# Nanobody design against an HNH endonuclease motif protein from Microbacterium

The target was an HNH endonuclease signature motif containing protein from Microbacterium, possibly a single domain of it.

Target sequence: MLSPRNRGDSSATRRASMSSAIPAKVRRAVAERSGGQCERCFSAGPLELHHRKFRSRGGKHTVENLVALCGWGNHTGCHGKAHTDGDGGWSVHSWDNPRHIPVRDDAGRLWWLLPNATRQEVTEPPF

Starting nanobody binder, numbered sequentially rather than by an antibody scheme: QVQLQESGGGLVQPGGSLRLSCAASGTDVGRSFIGWYRQAPGKERELVASILFNGSIIYAESVEGRFTISRDNVKNTLYLQMNSLKPEDTAMYYCRDIFGDSWGQGTQVTVSS

Computed backbone of the complex, before any changes:
């Protein structure tokens, strides 16, 4: 019997049903960075965490690899787009480091996803 | 259509230097995210150096201080100056337009005594 004092801790079950094995600290940090919005299209609907470098390609549970995207699984919304066409940094190859590949949002802005769980806009040099 | 053509590879002794060039068309190197990758026999491709359109540069730790990425926006050409070459730098070197996921055919660099 697991302790009854853990029956109220449904957060582990929610994390397992949403995206198992992602540490809670990392989930909270990505949620905070996103502000409750899809990081690509800014929809306030339900979000899933997406590994830009897929776990099958060696992707890690890090804030620079994970993004909050709208849609369900690999098939709908921006999450589905990331699996179908990962252009703009929403999917990266096994040889890429997500820290070194910015993401392009639907407004055309590029963002570095930083290890401190913030994002920094890539701007053009002054000319 | 983006086309990338590398040149400047060859056989060189340890401690030597080479300069790789990547002539680009269909994209503007001054407004692109573009870089050099390499693949040694039996290994996966890895980033060597890249430059963003804003001038920010990333180097692999193994080449920092020895290699220099640069570009010439007039000639639309990316360069990799490779100094103090080591046998472990032996690889096929590729130019890549990173967001378009376009690759050149590669140029072989071989460092051996």

Nothing was measured at the bench, and every structure and effect on binding described here is a computed prediction.

## Trial 1: F33N

F33, in the binder's CDR1, lay against target residues I101 and P102. Replacing it with asparagine was predicted to be severely damaging. The variant could not be placed on the target with confidence, probably because a small polar amide is a poor substitute for an aromatic ring on these nonpolar side chains.

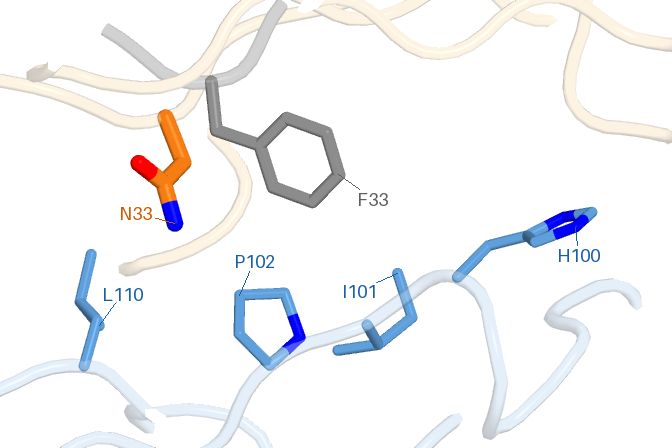
F33N near target H100, I101, P102 and L110, with the old side chain in gray, the new one in orange and target residues in blue. Here and below, any dashes link polar atoms that lie close in one sampled model; the text counts only contacts that most of the models share.

## Trial 2: D101A

In CDR3, the binder's D101 made a hydrogen bond to target H93. With alanine in its place, the modelled interaction got much weaker, and no reliable binding arrangement emerged. A methyl group cannot accept a hydrogen bond, so losing the link to the histidine was a plausible cause.

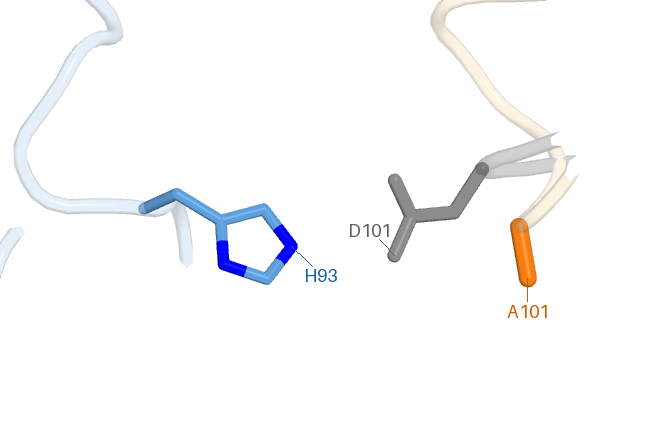
D101A beside target H93, with the variant laid onto the earlier design's pose.

## Trial 3: I58W

The CDR2 residue I58 rested against the rings of target H100 and W112. Changing it to tryptophan greatly reduced predicted binding and left the binder's position uncertain. Both side chains are hydrophobic, which suggested a problem of size or shape: the indole may have been too bulky for the space beside the two rings.

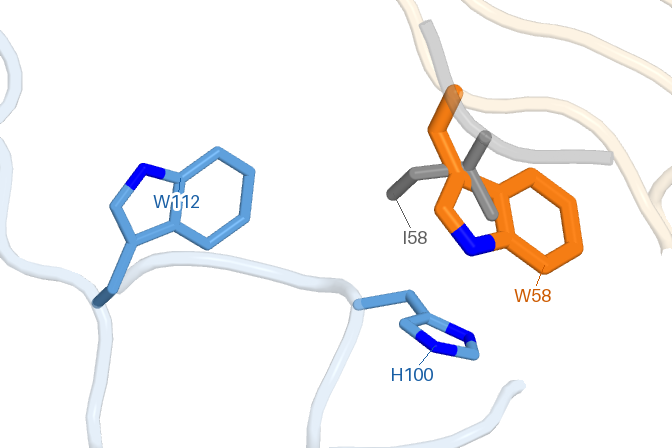
I58W with target H100 and W112.

## Trial 4: F53G

F53, also in CDR2, touched target L110, V122 and E124, and this trial replaced it with glycine. Predicted binding was essentially unchanged, and the starting sequence remained the best design so far. G53 made no lasting contact, while binder D101 gained packing against target H93. Despite its reach, the phenyl ring seemed to contribute little overall.

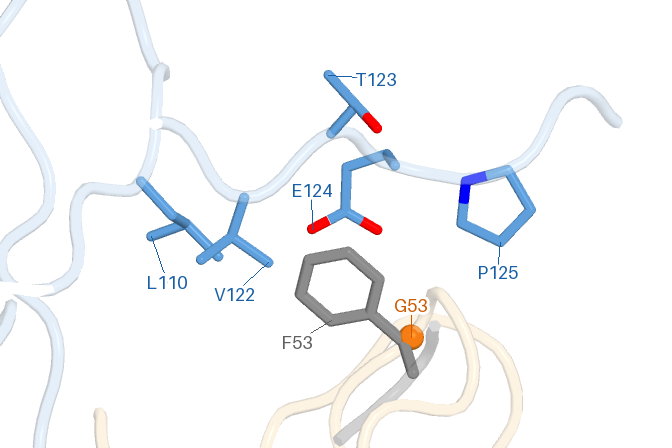
F53G near target L110 and the stretch from V122 to P125.

## Trial 5: F99L

The binder's F99, in CDR3, contacted target G88, P102 and L110. Leucine here was predicted to be tolerated, though with no clear gain, and was not kept. L99 lost P102 but still touched G88 and L110, and its backbone formed a hydrogen bond with that of G88. Binder D101 again settled against target H93. An aliphatic side chain could apparently do much of the ring's job.

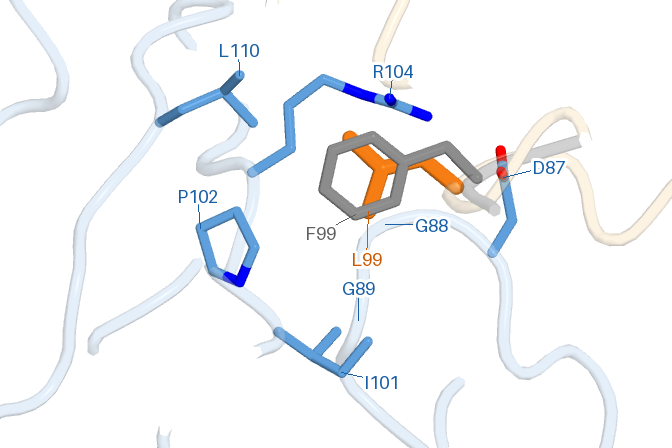
F99L among target residues including G88, P102 and L110.

## Trial 6: N54E

N54, in CDR2, hydrogen-bonded to the backbone of target T123 and lay against E124 and P125. Changing it to glutamate left the modelled interaction about as strong as before, so asparagine stayed. E54 touched target V122 and E124 without making the backbone bond. That bond was probably dispensable, or its loss was offset by the new packing.

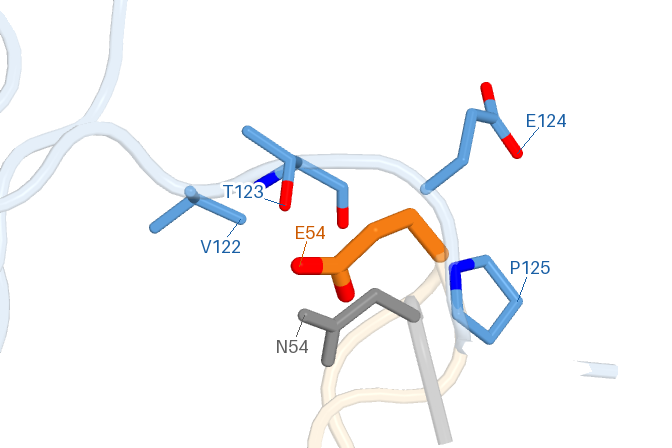
N54E alongside target V122, T123, E124 and P125.

## Trial 7: I98L

The binder's I98, in CDR3, only grazed target I101. Swapping it for leucine was predicted to be damaging, a plain setback though milder than the earlier ones. The resulting complex was too uncertain to interpret, and so faint an original contact did not explain the result. Isoleucine's branching near the backbone may have helped to shape the loop.

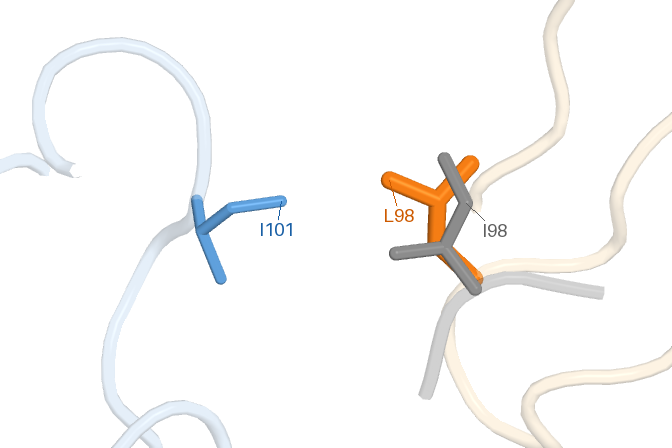
I98L next to target I101.

## Trial 8: F33G

This change removed the CDR1 ring that covered target I101 and P102, leaving glycine. Predicted binding was sharply reduced, with no dependable placement of the binder. Together with F33N, this suggested that position 33 needed a large side chain to cover the nonpolar patch. Glycine may also have loosened the local backbone.

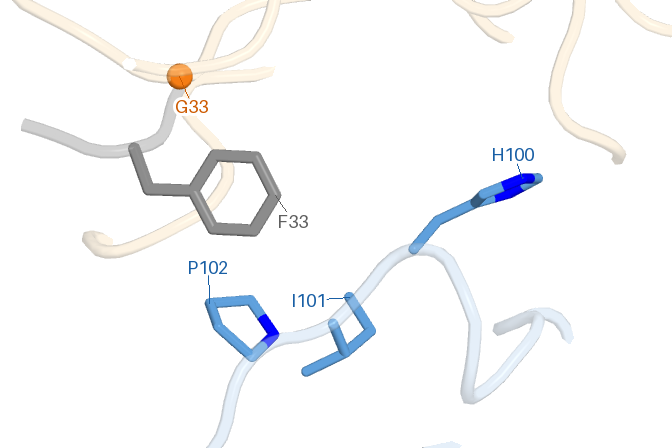
F33G with target H100, I101 and P102.

## Trial 9: D101P

Binder D101, the hydrogen-bond partner of target H93, was changed to proline. The modelled interaction became far weaker, and the binder found no well-defined seat on the target. Like alanine, proline has no side-chain group that can bond to the histidine, and its restricted backbone could have distorted CDR3 as well.

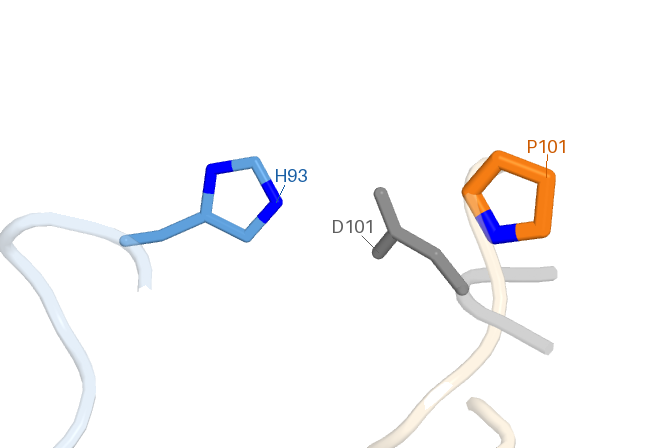
D101P beside target H93, with the variant superimposed on the earlier design's pose.

## Trial 10: N54D

Aspartate replaced binder N54, whose contacts were the backbone of target T123 and the neighbouring E124 and P125. The change was predicted to be tolerated, but brought no advantage and was set aside. D54 touched only target V122. Both acidic replacements had now given up the T123 bond at no evident cost, suggesting a permissive position.

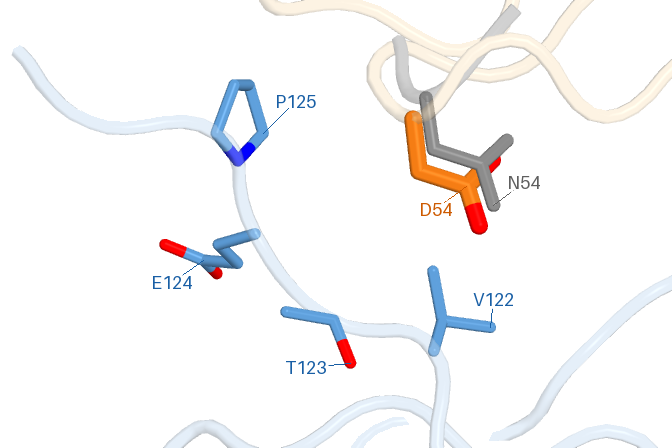
N54D near the target segment from V122 to P125.

## Trial 11: I58S

Binder I58, which sat against target H100 and W112, was shortened to serine. Predicted binding fell steeply, and the model offered no trustworthy arrangement of the two proteins. A small polar side chain probably left the two rings poorly covered. With tryptophan also damaging, the site appeared to favor a hydrophobic residue of intermediate size.

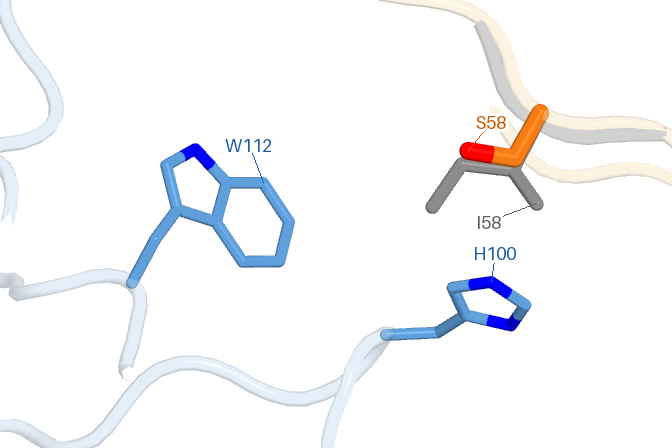
I58S with target H100 and W112, the variant overlaid on the earlier design's pose.

## Trial 12: S56E

S56, in the binder's CDR2, had no consistent contact with the target. Glutamate there was predicted to be advantageous, and the variant became the best design so far. E56 both hydrogen-bonded to target W112 and lay against it, while binder N54 lost its contact with target E124. The longer side chain probably reached where serine could not, offering a carboxylate to the indole NH.

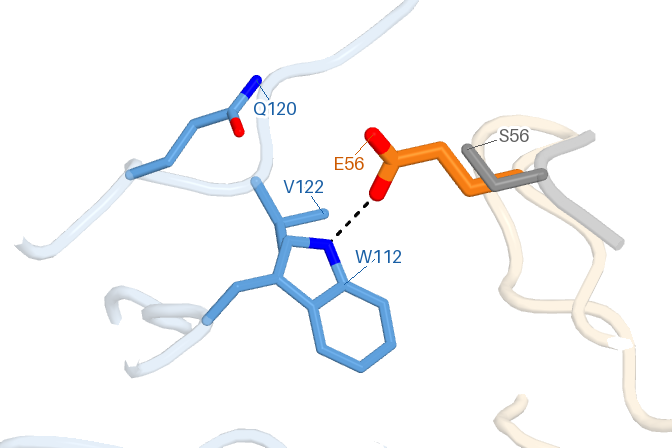
S56E with target W112, Q120 and V122.

## Trial 13: F99N

In the design now carrying S56E, asparagine replaced binder F99, which touched target G88, P102 and L110. This was predicted to be highly damaging, and no convincing complex formed. Since leucine had been tolerated in the starting design, the position probably needed hydrophobic bulk near target L110 more than it needed an aromatic ring.

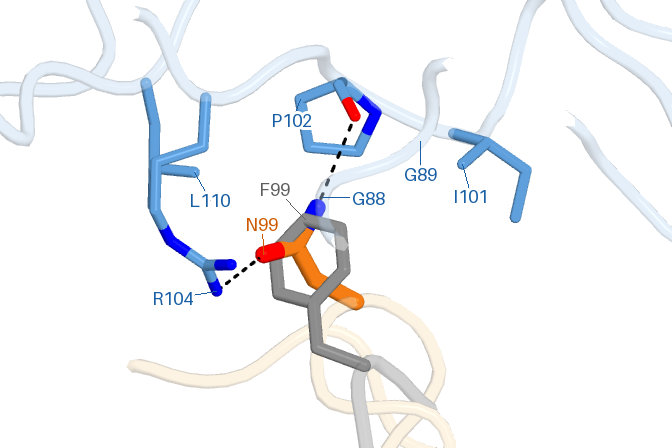
F99N among target residues including G88, P102 and L110.

## Trial 14: F33Y

In the best design so far, binder F33 rested on target P102, and the change to tyrosine added a hydroxyl to its ring. The modelled interaction got stronger, and F33Y+S56E was carried forward. Y33 kept P102, also touched target W112 and hydrogen-bonded to the backbone of target H100. Binder F99 meanwhile lost target G88 and P102. Tyrosine likely helped by preserving the ring that asparagine and glycine lacked while adding a polar anchor.

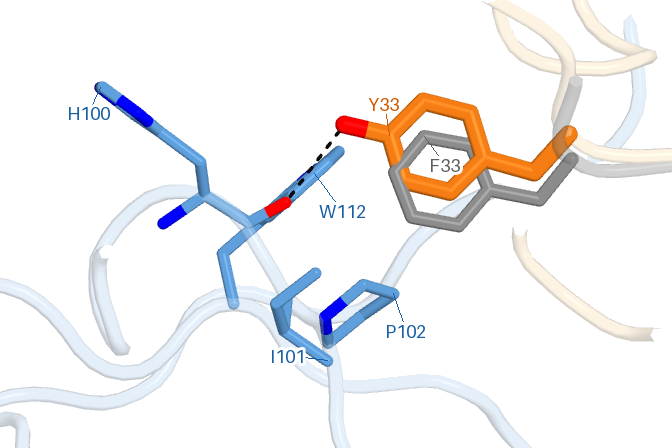
F33Y with target H100, I101, P102 and W112.

## Trial 15: R96P

R96, in the binder's CDR3, formed a salt bridge with the target's D96. With proline substituted, predicted binding was greatly reduced and the binding mode became unclear. The change removed the positive charge and also constrained the backbone at the base of the loop. Either could have been responsible, and this variant did not separate them.

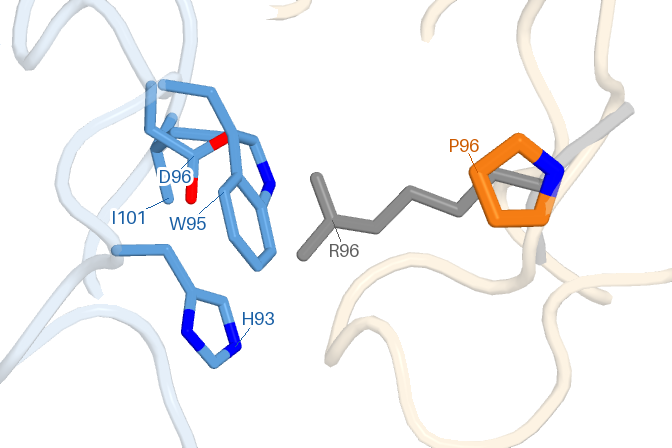
R96P near target H93, W95, D96 and I101, with the variant laid onto the earlier design's pose.

## Trial 16: E56I

Binder E56, hydrogen-bonded to target W112, was changed to isoleucine. The modelled interaction was much weaker than in the best design so far. I56 only brushed W112, and other links disappeared too: binder Y33 with target W112, binder L47 with target H100, and the bond from binder N54 to the target T123 backbone. The position seemed to need both reach and a hydrogen-bond acceptor, a combination that neither serine nor isoleucine offered.

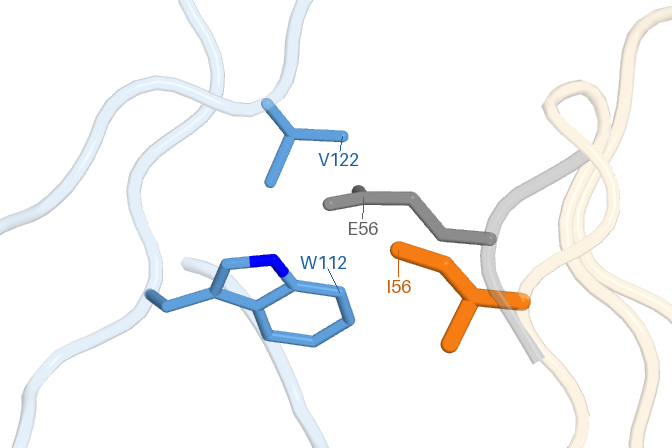
E56I with target W112 and V122.

## Trial 17: D101F

Phenylalanine replaced binder D101, which by now both bonded to and lay against target H93. The change was predicted to be strongly damaging. The binder shifted, bringing F101 against target G88, G89, R104 and L110. Binder F53 gained target P125, and binder F99 gained target P102 and W112. However, binder Y33 lost target P102 and its bond to the H100 backbone, and binder Y37 lost its bond to target D96. The new packing apparently could not make up for the lost polar anchors.

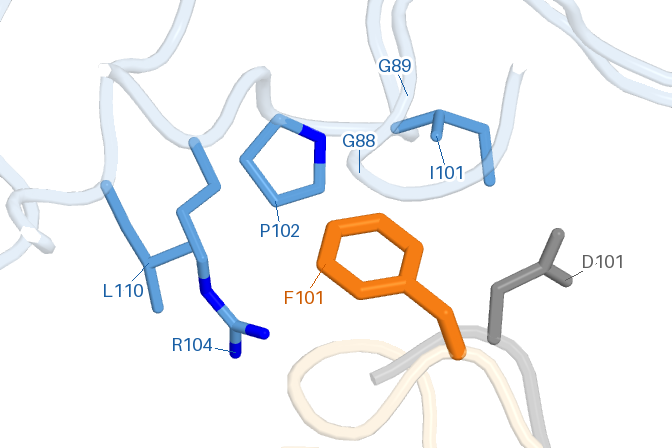
D101F near target G88, G89, R104 and L110, with the old binder laid onto the new pose.

## Trial 18: L52I

L52, in the binder's CDR2, lay against target W112 and V122. Changing it to isoleucine improved predicted binding, and the change was kept. I52 touched the same two residues, while binder R45 lost its contact with target W95. These contacts did not account for the gain, although the different branching may have fitted the hydrophobic surface more closely.

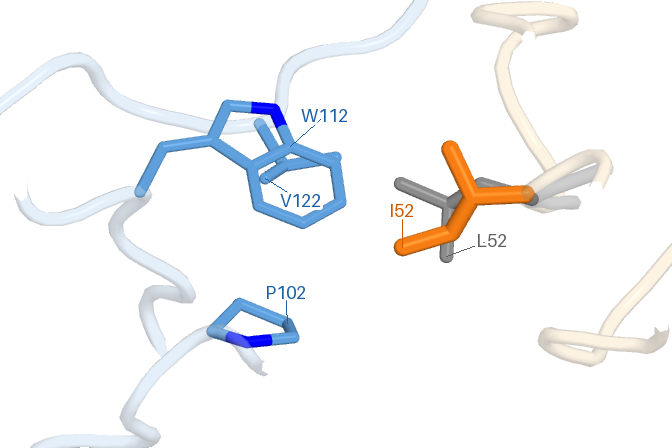
L52I with target P102, W112 and V122.

## The final design

The best design overall was F33Y+L52I+S56E. Its predicted binding was greatly improved over the start, and its interface was modelled with confidence.

Final sequence: QVQLQESGGGLVQPGGSLRLSCAASGTDVGRSYIGWYRQAPGKERELVASIIFNGEIIYAESVEGRFTISRDNVKNTLYLQMNSLKPEDTAMYYCRDIFGDSWGQGTQVTVSS

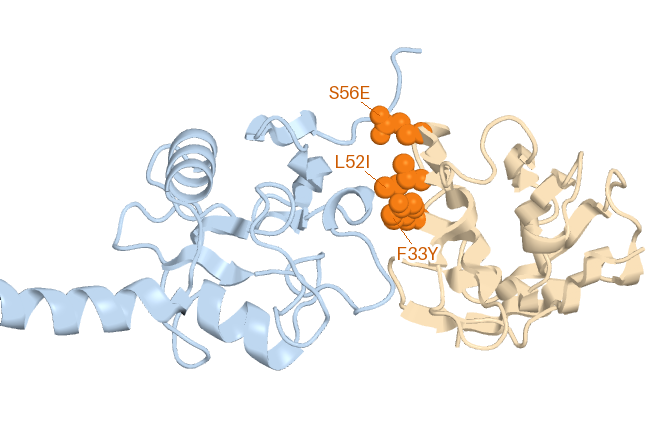
The whole final complex, with the target in pale blue, the binder in pale orange and the side chains that differ from the start as orange spheres.

## What the target wants from a binder

The predictions favored close packing and well-placed hydrogen bonds around target H100, P102 and W112, and all three retained changes touched W112. On the binder, this meant an aromatic ring at position 33, preferably tyrosine, which could bond to the target H100 backbone. It also meant isoleucine at 52 and 58, and glutamate at 56 to bond with the tryptophan.

In CDR3, the predictions favored D101 against target H93, R96 paired with target D96, and phenylalanine or leucine at 99 beside target L110. Isoleucine was preferred to leucine at 98. The binder's framework also took part, with Y37 bonding to target D96, L47 touching target H100 and W103 touching target W95, but these positions were never varied. Binder positions 53 and 54 looked forgiving, accepting glycine and acidic residues respectively.

The changes predicted to be worth avoiding in the binder were glycine or asparagine at 33, isoleucine at 56, serine or tryptophan at 58, proline at 96, asparagine at 99, and all three nonpolar replacements tried for D101.